Client: What is the target, and where does the binder sit?

Consultant: It is a histidine phosphatase superfamily protein from Francisella tularensis, possibly just one domain. The site is a set of beta strands with neighbouring helices and loops. Every structure and binding effect here, however believable, is computed rather than measured.

Client: The target sequence is: MIVAQAHGKPLPKGLSQEDADQIIALTDWGLAQQFKSQKVSYIMGGKLTNRMIEDLNNAANGKSKYKMTYYSGHDLTLLEVMGTLGVPLDTAPGYASNLEMELYKDGDIYTVKLRYNGKYVKLPIMDKNNSCSLDALN

The starting minibinder, 63 residues long, is: SPEEFIRALEALGSPNARRVAERVRDFFANRDDNVVREVILDADGDELRLIISTSDIGVEHVN

Here is the predicted structure of the unmutated complex.
Amino acid sequence: MIVAQAHGKPLPKGLSQEDADQIIALTDWGLAQQFKSQKVSYIMGGKLTNRMIEDLNNAANGKSKYKMTYYSGHDLTLLEVMGTLGVPLDTAPGYASNLEMELYKDGDIYTVKLRYNGKYVKLPIMDKNNSCSLDALN
Amino acid sequence: SPEEFIRALEALGSPNARRVAERVRDFFANRDDNVVREVILDADGDELRLIISTSDIGVEHVN
Repeated sequence: MIVAQAHGKPLPKGLSQEDADQIIALTDWGLAQQFKSQKVSYIMGGKLTNRMIEDLNNAANGKSKYKMTYYSGHDLTLLEVMGTLGVPLDTAPGYASNLEMELYKDGDIYTVKLRYNGKYVKLPIMDKNNSCSLDALN
Repeated sequence: SPEEFIRALEALGSPNARRVAERVRDFFANRDDNVVREVILDADGDELRLIISTSDIGVEHVN
């Protein structure tokens, strides 16, 4: 049924769209539970998470003049990275989900904000404005 | 250039390529001058890393 929707096929007879949506939601919830463990998340996605933070550090240190780094991953990739950052997702990401890390410079200070699907994400180290210094993120 | 890369992606016509092109276009069109770097991770499944400047775009596989 999930495969049928992914391939654009009609739902099986006797199964409503509401039933299919509930099954998908339960599956997405189940997948996300494994990544509630920061240790599990780090084992699987720590390398990528560190690479994304390295991109920010390279920009701040003048080692890189790129404006944007874009990683094309998948639902597990987002689960792994969010779990590593200490803000695990409650369900697997939907189609076209994204995480954005924005590095700001205000005078001599570098700060970071994160958004998941356009909404600010507050890491444990972040202040009331949903931001932290780049140094704190390292 | 970013414009050439965007046109190339749009010419491919796939849904993934169009979404990436839109993100790149939106980034350069709506930039906050105080944003020094943006790092994006999406869930589209190509396992690629794109590295974008005002003049060049790099691509590599993410392992």

In round one, the binder gets N16R and E38L. Asn16 has no steady contact, while Glu38 bonds through its backbone to target Lys67 and Thr69, near the target's acidic Glu100 and Glu102. Is that affinity-enhancing, affinity-reducing or neutral?

Consultant: Affinity-reducing, by prediction, so the starting design remains the incumbent, our best so far. No reliable bound structure emerges, and the old contacts do not explain why.

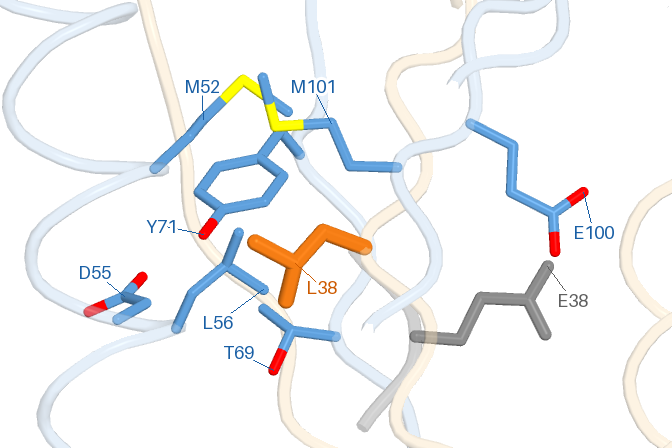
E38L near target Thr69 and Glu100, with the old side chain gray, the new one orange and target residues blue. The close-ups each come from a single predicted structure, whose polar contacts are dashed; the text goes by what most predictions agree on, which may be fewer bonds.

Client: Round two is V39T with E47Q. Binder Val39 nestles among target Met52, Leu56, Thr69 and Tyr71, and Glu47 hydrogen-bonds to target Ser72 and His74. Should this bind worse than the incumbent?

Consultant: Yes, worse is the prediction, with no dependable pose. Threonine's hydroxyl may suit that largely hydrophobic pocket poorly.

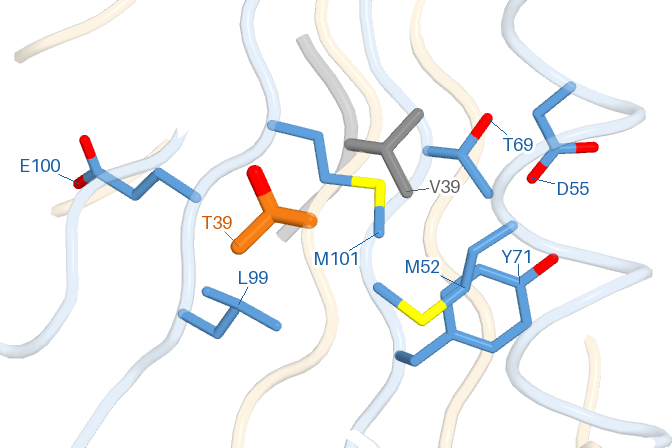
V39T, overlaid on the earlier pose, with target Met52, Thr69 and Tyr71.

Client: Round three tries F27N and V62H. Binder Phe27 rests against target Lys67 and Met68, and Val62 against target Leu48 and Tyr71. Should I prioritize it?

Consultant: No, predicted binding falls and the placement becomes uncertain. Both mutations make a nonpolar contact polar, which could weaken packing.

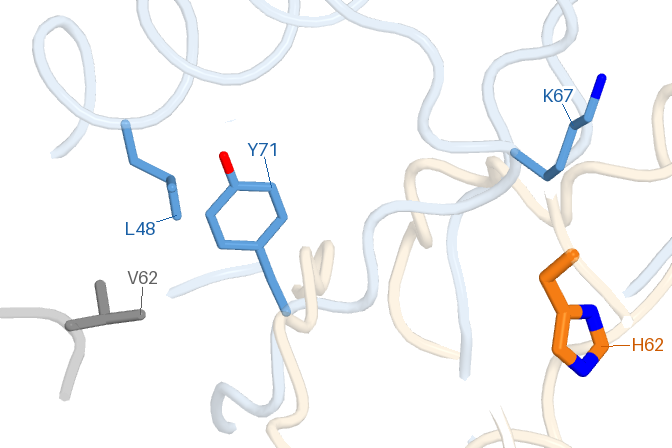
V62H, overlaid on the earlier pose, with target Leu48 and Tyr71.

Client: Round four brings R19K and L48M. Binder Arg19 lies against target Tyr95 and hydrogen-bonds to it, while binder Leu48 makes a backbone bond to target Ser72. Would it outcompete the incumbent?

Consultant: No, it is expected to lose, and it finds no convincing pose. Both swaps are conservative, and the contacts offer no clear cause.

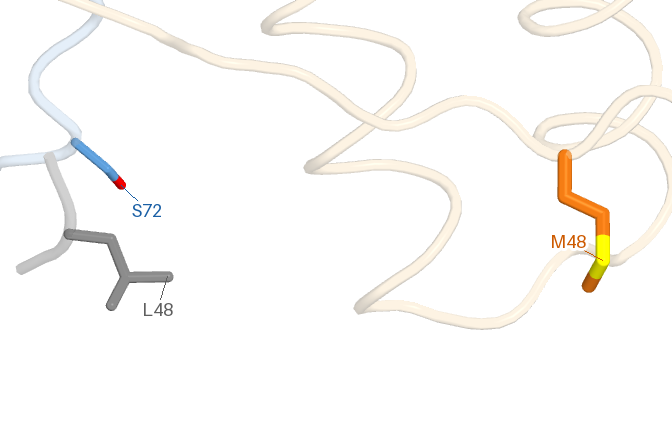
L48M, overlaid on the earlier pose, beside target Ser72.

Client: Round five pairs R49E with E60M. Binder Arg49 salt-bridges target Asp55 and touches Thr69, Tyr71 and the like-charged Arg51. Binder Glu60 salt-bridges that same Arg51. Does this cost us anything?

Consultant: Yes, modelled binding drops, and the complex is poorly defined. Two salt bridges are removed together, so neither can be singled out.

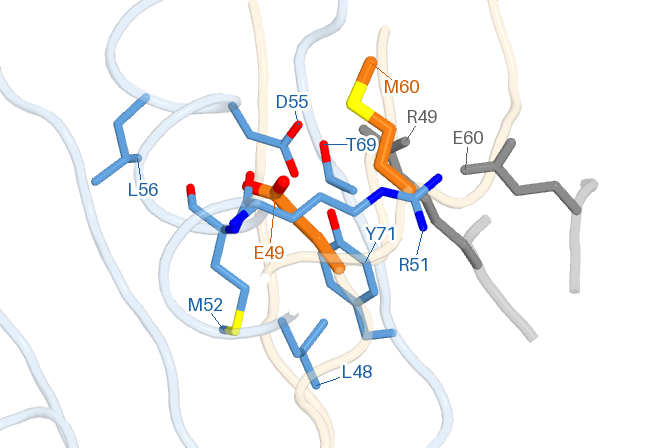
R49E and E60M, overlaid on the earlier pose, with target Arg51, Asp55 and Tyr71.

Client: Round six is N34D with A43P. Binder Asn34 and Ala43 make backbone bonds to target Lys105 and Ser97 respectively, and Ala43 touches His74. Up, down or flat?

Consultant: Down, as computed, with no trustworthy pose. Proline lacks a backbone NH and may disrupt the strand pairing.

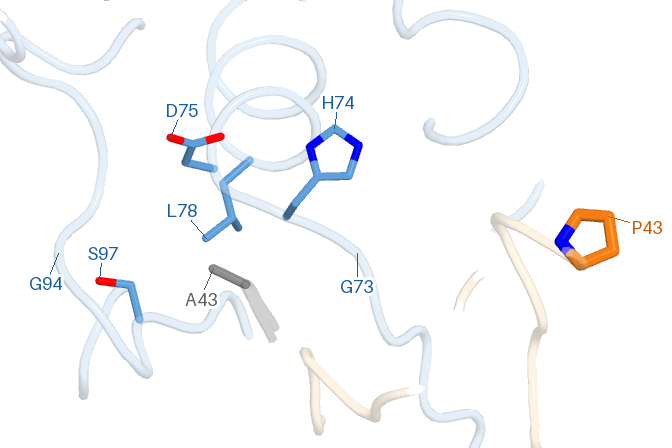
A43P, overlaid on the earlier pose, with target His74 and Ser97.

Client: Round seven has F27Y and D46N. Binder Phe27 contacts target Lys67 and Met68, and Asp46 has a backbone hydrogen bond with target Ser72. How would you classify it?

Consultant: As affinity-reducing in the prediction, with the binder's position unresolved. The contacts do not account for such mild changes mattering.

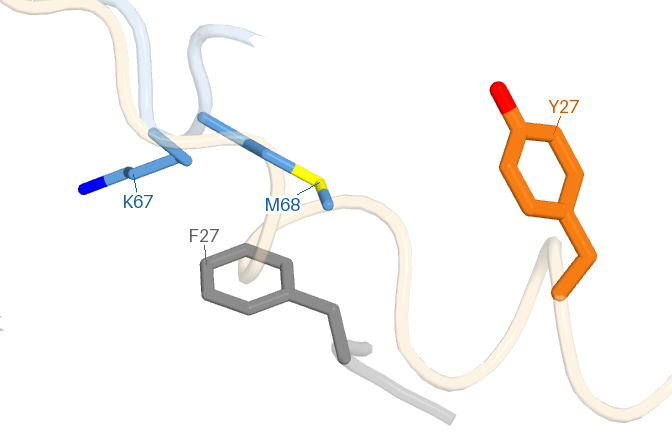
F27Y, overlaid on the earlier pose, with target Lys67 and Met68.

Client: Round eight combines R37V and E38R. Binder Arg37 hydrogen-bonds to target Asp55, Ser64 and Tyr66 and lies along Leu56, Ala59, Lys67, Met68 and Leu103. Binder Glu38 sits near target Glu100 and Glu102. Should this bind worse?

Consultant: No, about the same by prediction, so the incumbent stays. Binder Val37 keeps the backbone bond to target Leu103 and some packing, but loses the side-chain hydrogen bonds. Binder Arg38 forms salt bridges with both target glutamates. The gains and losses may cancel.

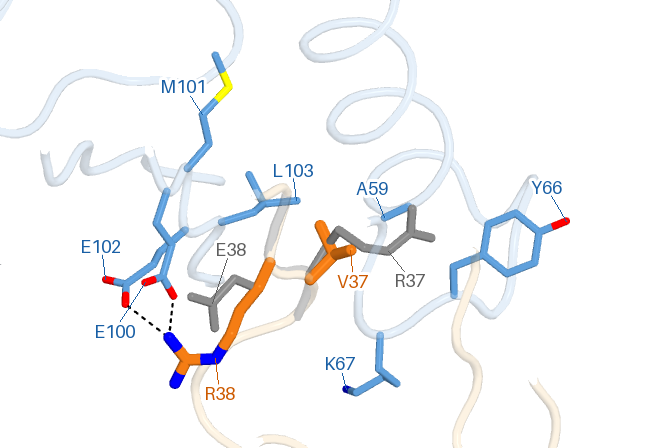
R37V and E38R with target Ala59, Glu100, Glu102 and Leu103.

Client: Round nine is R23H with R49Y. Binder Arg23 leans on target Tyr70 and salt-bridges Glu100, while Arg49 bridges to target Asp55. Is it a priority to make?

Consultant: No, expected binding declines, and no pose is credible. Histidine may be too short and too weakly charged to pair with target Glu100, though it is not tested alone.

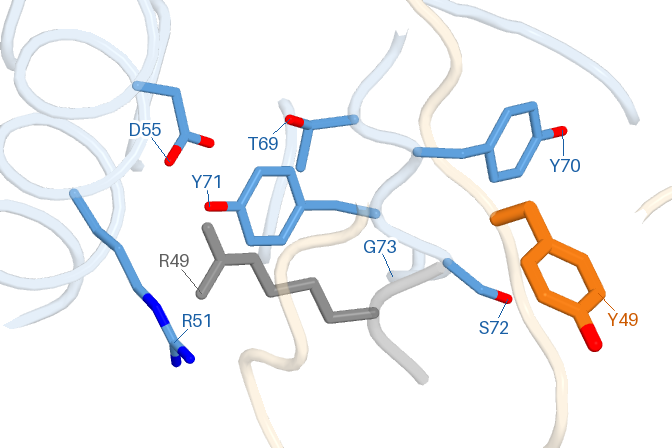
R49Y, overlaid on the earlier pose, with target Arg51, Asp55 and Tyr71.

Client: Round ten tries G45P and I51T. Binder Gly45 has a backbone bond to target Gly73, and Ile51 touches target Tyr66. Would it beat the incumbent?

Consultant: No, it is predicted to lose, with no settled placement. Proline may forbid a loop shape that glycine allows.

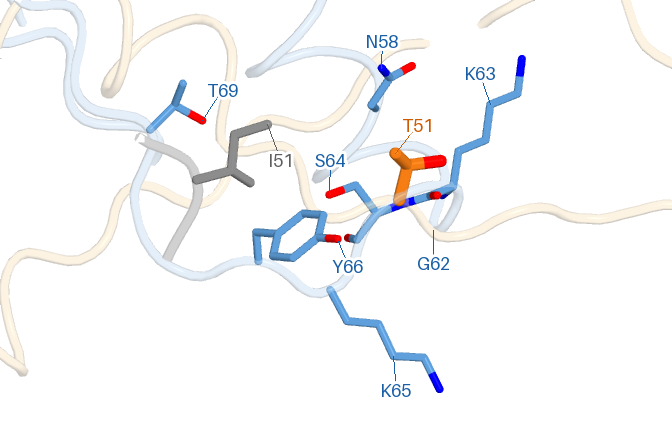
I51T, overlaid on the earlier pose, near target Lys65 and Tyr66.

Client: Round eleven brings L50M and E60N. Binder Leu50 lies against target Tyr70 and bonds to its backbone, and Glu60 pairs with target Arg51. Is there a cost?

Consultant: Yes, computed binding suffers and the pose is doubtful. Removing the charge opposite target Arg51, as in round five, is one possible cause.

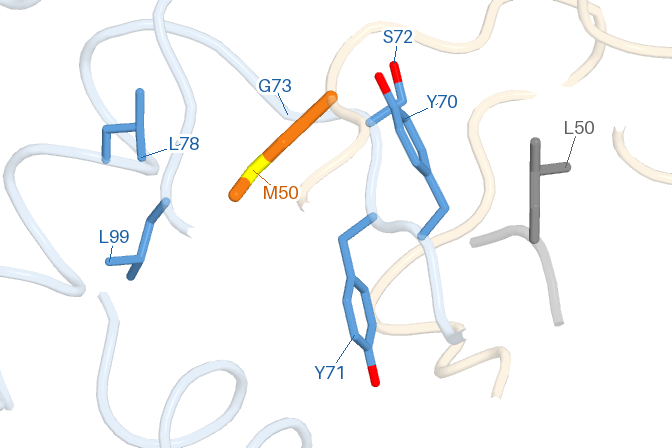
L50M, overlaid on the earlier pose, with target Tyr70 and Tyr71.

Client: Round twelve is R37E with A43V. Binder Arg37 reaches target Asp55, Ser64 and Tyr66 across a nonpolar patch, and Ala43 touches target His74. Up, down or flat?

Consultant: Down in the prediction, without a reliable complex. Valine is tolerated at binder position 37 in round eight, so losing arginine seems an insufficient explanation. An acid may suit that patch poorly, or Val43 may crowd the target.

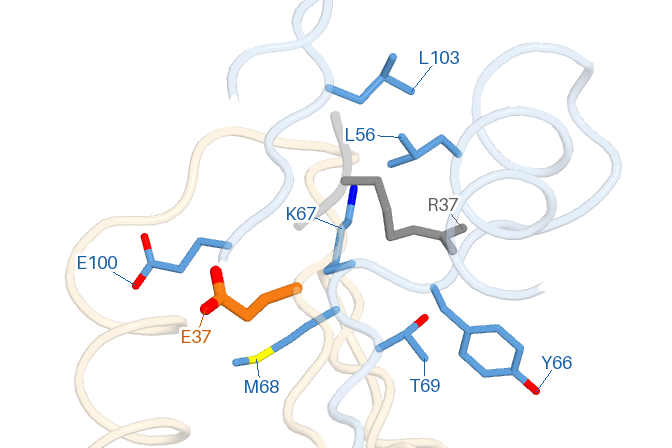
R37E, overlaid on the earlier pose, with target Leu56, Tyr66 and Leu103.

Client: Round thirteen has L48A and R49K. Binder Leu48 bonds to the backbone of target Ser72, and Arg49 contacts target Arg51, Asp55, Thr69 and Tyr71. Enhancing, reducing or neutral?

Consultant: Reducing, by prediction, and the binding mode is unclear. Lysine keeps the charge and alanine could keep the backbone bond, so the contacts leave this unexplained.

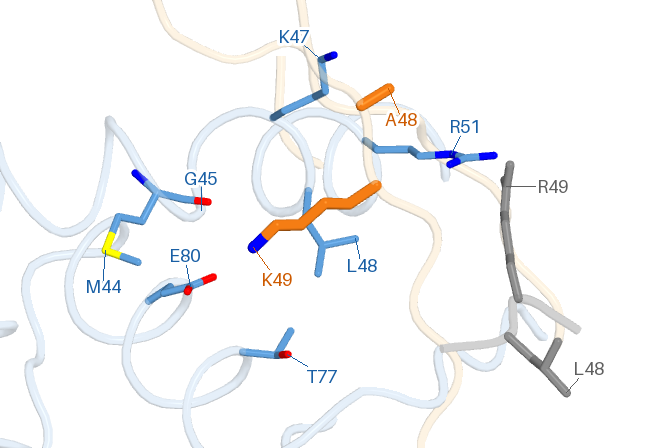
R49K and L48A, overlaid on the earlier pose, with target Lys47, Leu48 and Arg51.

Client: Round fourteen pairs D44Q with G45Y. Binder Asp44 and Gly45 both make backbone bonds to target Gly73. Should it bind worse than the incumbent?

Consultant: Yes, it is modelled as weaker, with no firm pose. As in round ten, the turn may need glycine's flexibility.

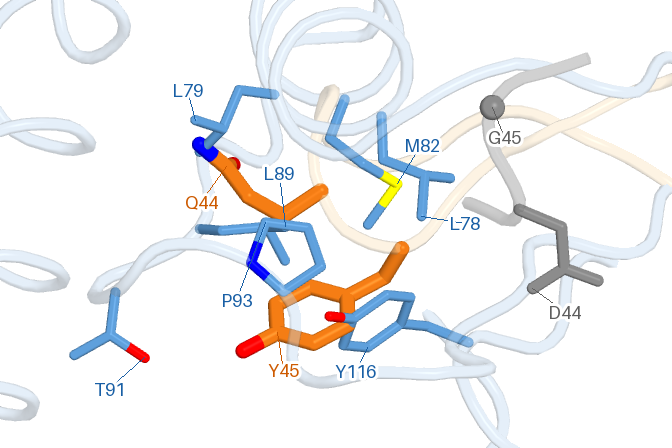
D44Q and G45Y, overlaid on the earlier pose, with target Leu78, Leu79 and Pro93.

Client: Round fifteen is V20W with L41A. Binder Val20 touches target Tyr70, and Leu41 sits among target Leu48, Met52, Tyr71, Thr77, Leu78 and Val81. Should I prioritize it?

Consultant: No, predicted binding falls, and no pose holds up. Alanine probably leaves that pocket underfilled, and tryptophan may also be too bulky.

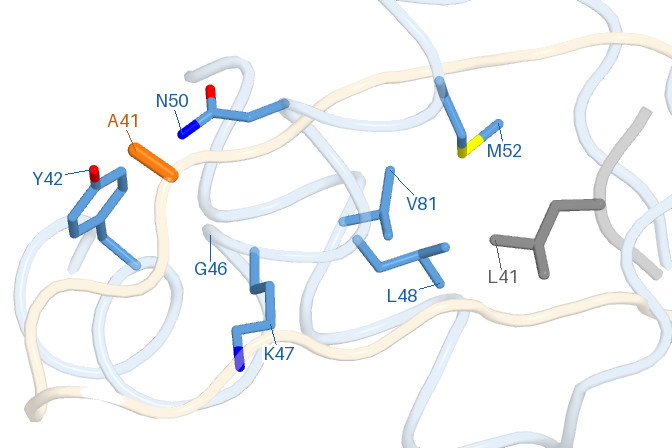
L41A, overlaid on the earlier pose, with target Leu48, Met52 and Val81.

Client: Round sixteen combines V39L and R49E. Binder Val39 contacts target Met52, Leu56, Thr69 and Tyr71, while Arg49 bridges to target Asp55 beside Arg51. Would it outcompete the incumbent?

Consultant: Yes, by a large predicted margin, and it becomes the incumbent. Binder Leu39 keeps those contacts and adds packing against target Met101, while Glu49 only grazes target Ser72. Fuller packing and less repulsion from target Arg51 may both help. R49E also appears in round five's weaker variant, so it does not guarantee a gain.

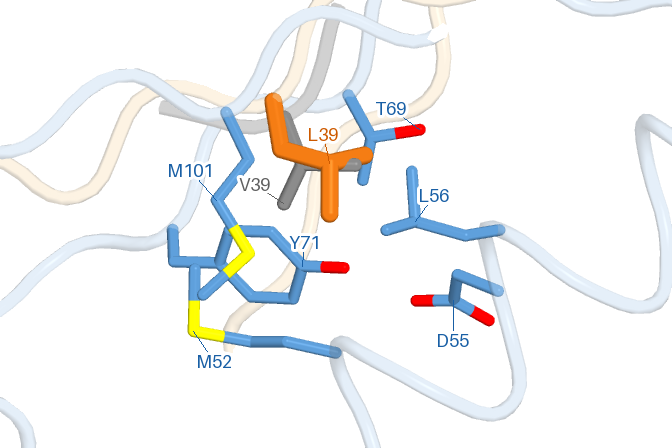
V39L with target Met52, Leu56, Tyr71 and Met101.

Client: Round seventeen adds R37Y and E38L. Binder Arg37 now hydrogen-bonds to target Ser64, Tyr66 and Thr69 and lies along Ala59, Lys67, Met68 and Leu103. Binder Glu38 still faces target Glu100 and Glu102. Does that cost anything?

Consultant: No, predicted binding improves, and both mutations carry forward. Binder Tyr37 keeps the packing and the Thr69 bond, and also touches target Asp55 and Leu56. Binder Leu38 meets target Met68 and removes an acid from beside the two glutamates. Either could help, and round one suggests that E38L's effect depends on its company.

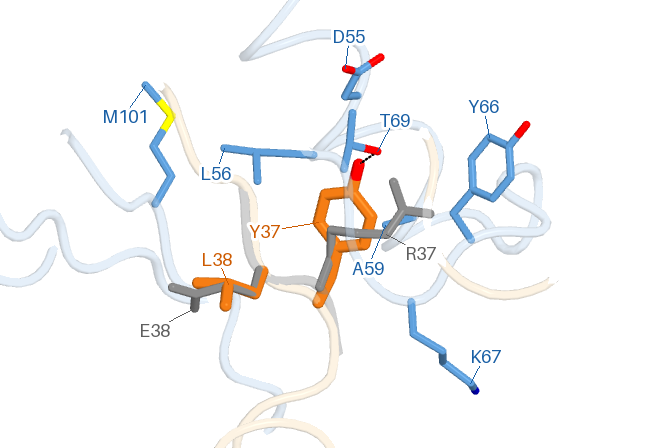
R37Y and E38L with target Leu56, Ala59, Tyr66 and Thr69.

Client: Round eighteen is Y37R with E60D. Binder Tyr37 has the contacts you just described. Binder Glu60 salt-bridges target Arg51 and now also touches Tyr71 and makes backbone bonds to Tyr70 and Ser72. Up, down or flat?

Consultant: Far down, as computed, with no believable pose, so the incumbent stays. Earlier incumbents accommodate Arg37, which casts suspicion on aspartate's shorter reach toward target Arg51, though the two changes are not separated.

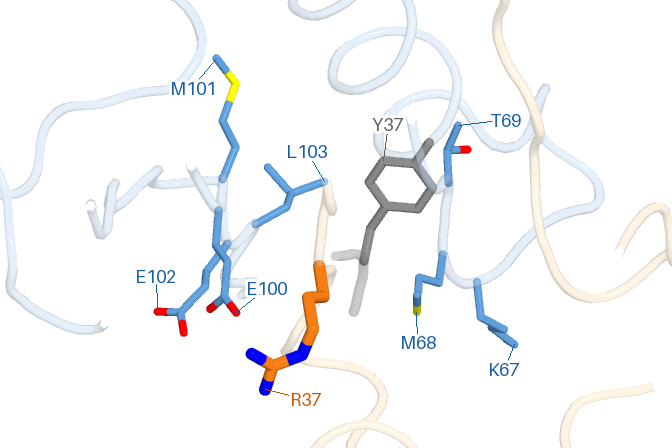
Y37R, overlaid on the earlier pose, with target Lys67, Met68 and Leu103.

Client: Round nineteen tries L39I and D42M. Binder Leu39 now rests against target Met52 and Tyr71. Binder Asp42 touches and hydrogen-bonds to target Tyr70, with backbone bonds to Tyr71 and Gly73. How do you classify it?

Consultant: Affinity-enhancing, by prediction, making it the new incumbent. Binder Ile39 adds packing with target Asp55, Leu56 and Met101. Binder Met42 gives up the Tyr70 hydrogen bond but keeps the backbone bonds and spreads across target Tyr70, Ala96 and Asn98. Broader packing at either position may explain the gain.

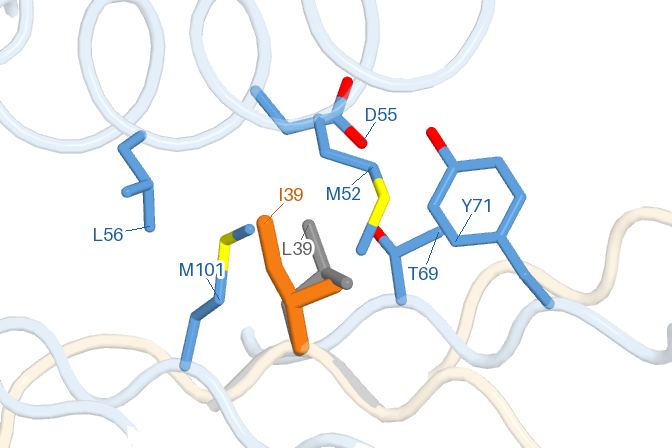
L39I with target Met52, Asp55, Leu56, Tyr71 and Met101.

Client: Which design is best overall?

Consultant: That one, with a confidently modelled interface and far better predicted binding than the start. It carries R37Y, E38L, V39I, D42M and R49E, and its sequence is: SPEEFIRALEALGSPNARRVAERVRDFFANRDDNVVYLIILMADGDELELIISTSDIGVEHVN

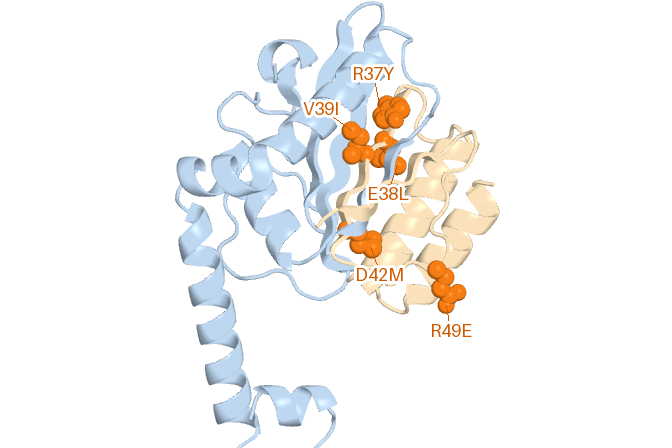
The final complex, with the target pale blue, the binder pale orange and side chains that differ from the start as orange spheres.

Client: So what does this target want from a binder?

Consultant: The predictions favor a binder strand, residues 36 to 43, paired by backbone bonds with the target's Thr69 to Gly73 on one side and Ala96 to Leu103 on the other. Along it, they favor tyrosine at 37 near target Tyr66 and Leu103, leucine at 38 against Met68, and isoleucine or leucine at 39 by Met52 and Met101. Leucine at 41 fills the pocket by target Leu78 and Val81, and methionine at 42 covers Tyr70.

Beyond that strand, the best design keeps Phe27 against target Lys67, Glu60 opposite target Arg51, and Val62 against target Leu48 and Tyr71. Every variant replacing one of those is predicted to be weaker.

The predictions also discourage a polar residue at binder position 39, an acid at 37, a small residue at 41, and replacing Ala43 or Gly45. All mutations come in pairs, so these preferences are inferences rather than isolated effects.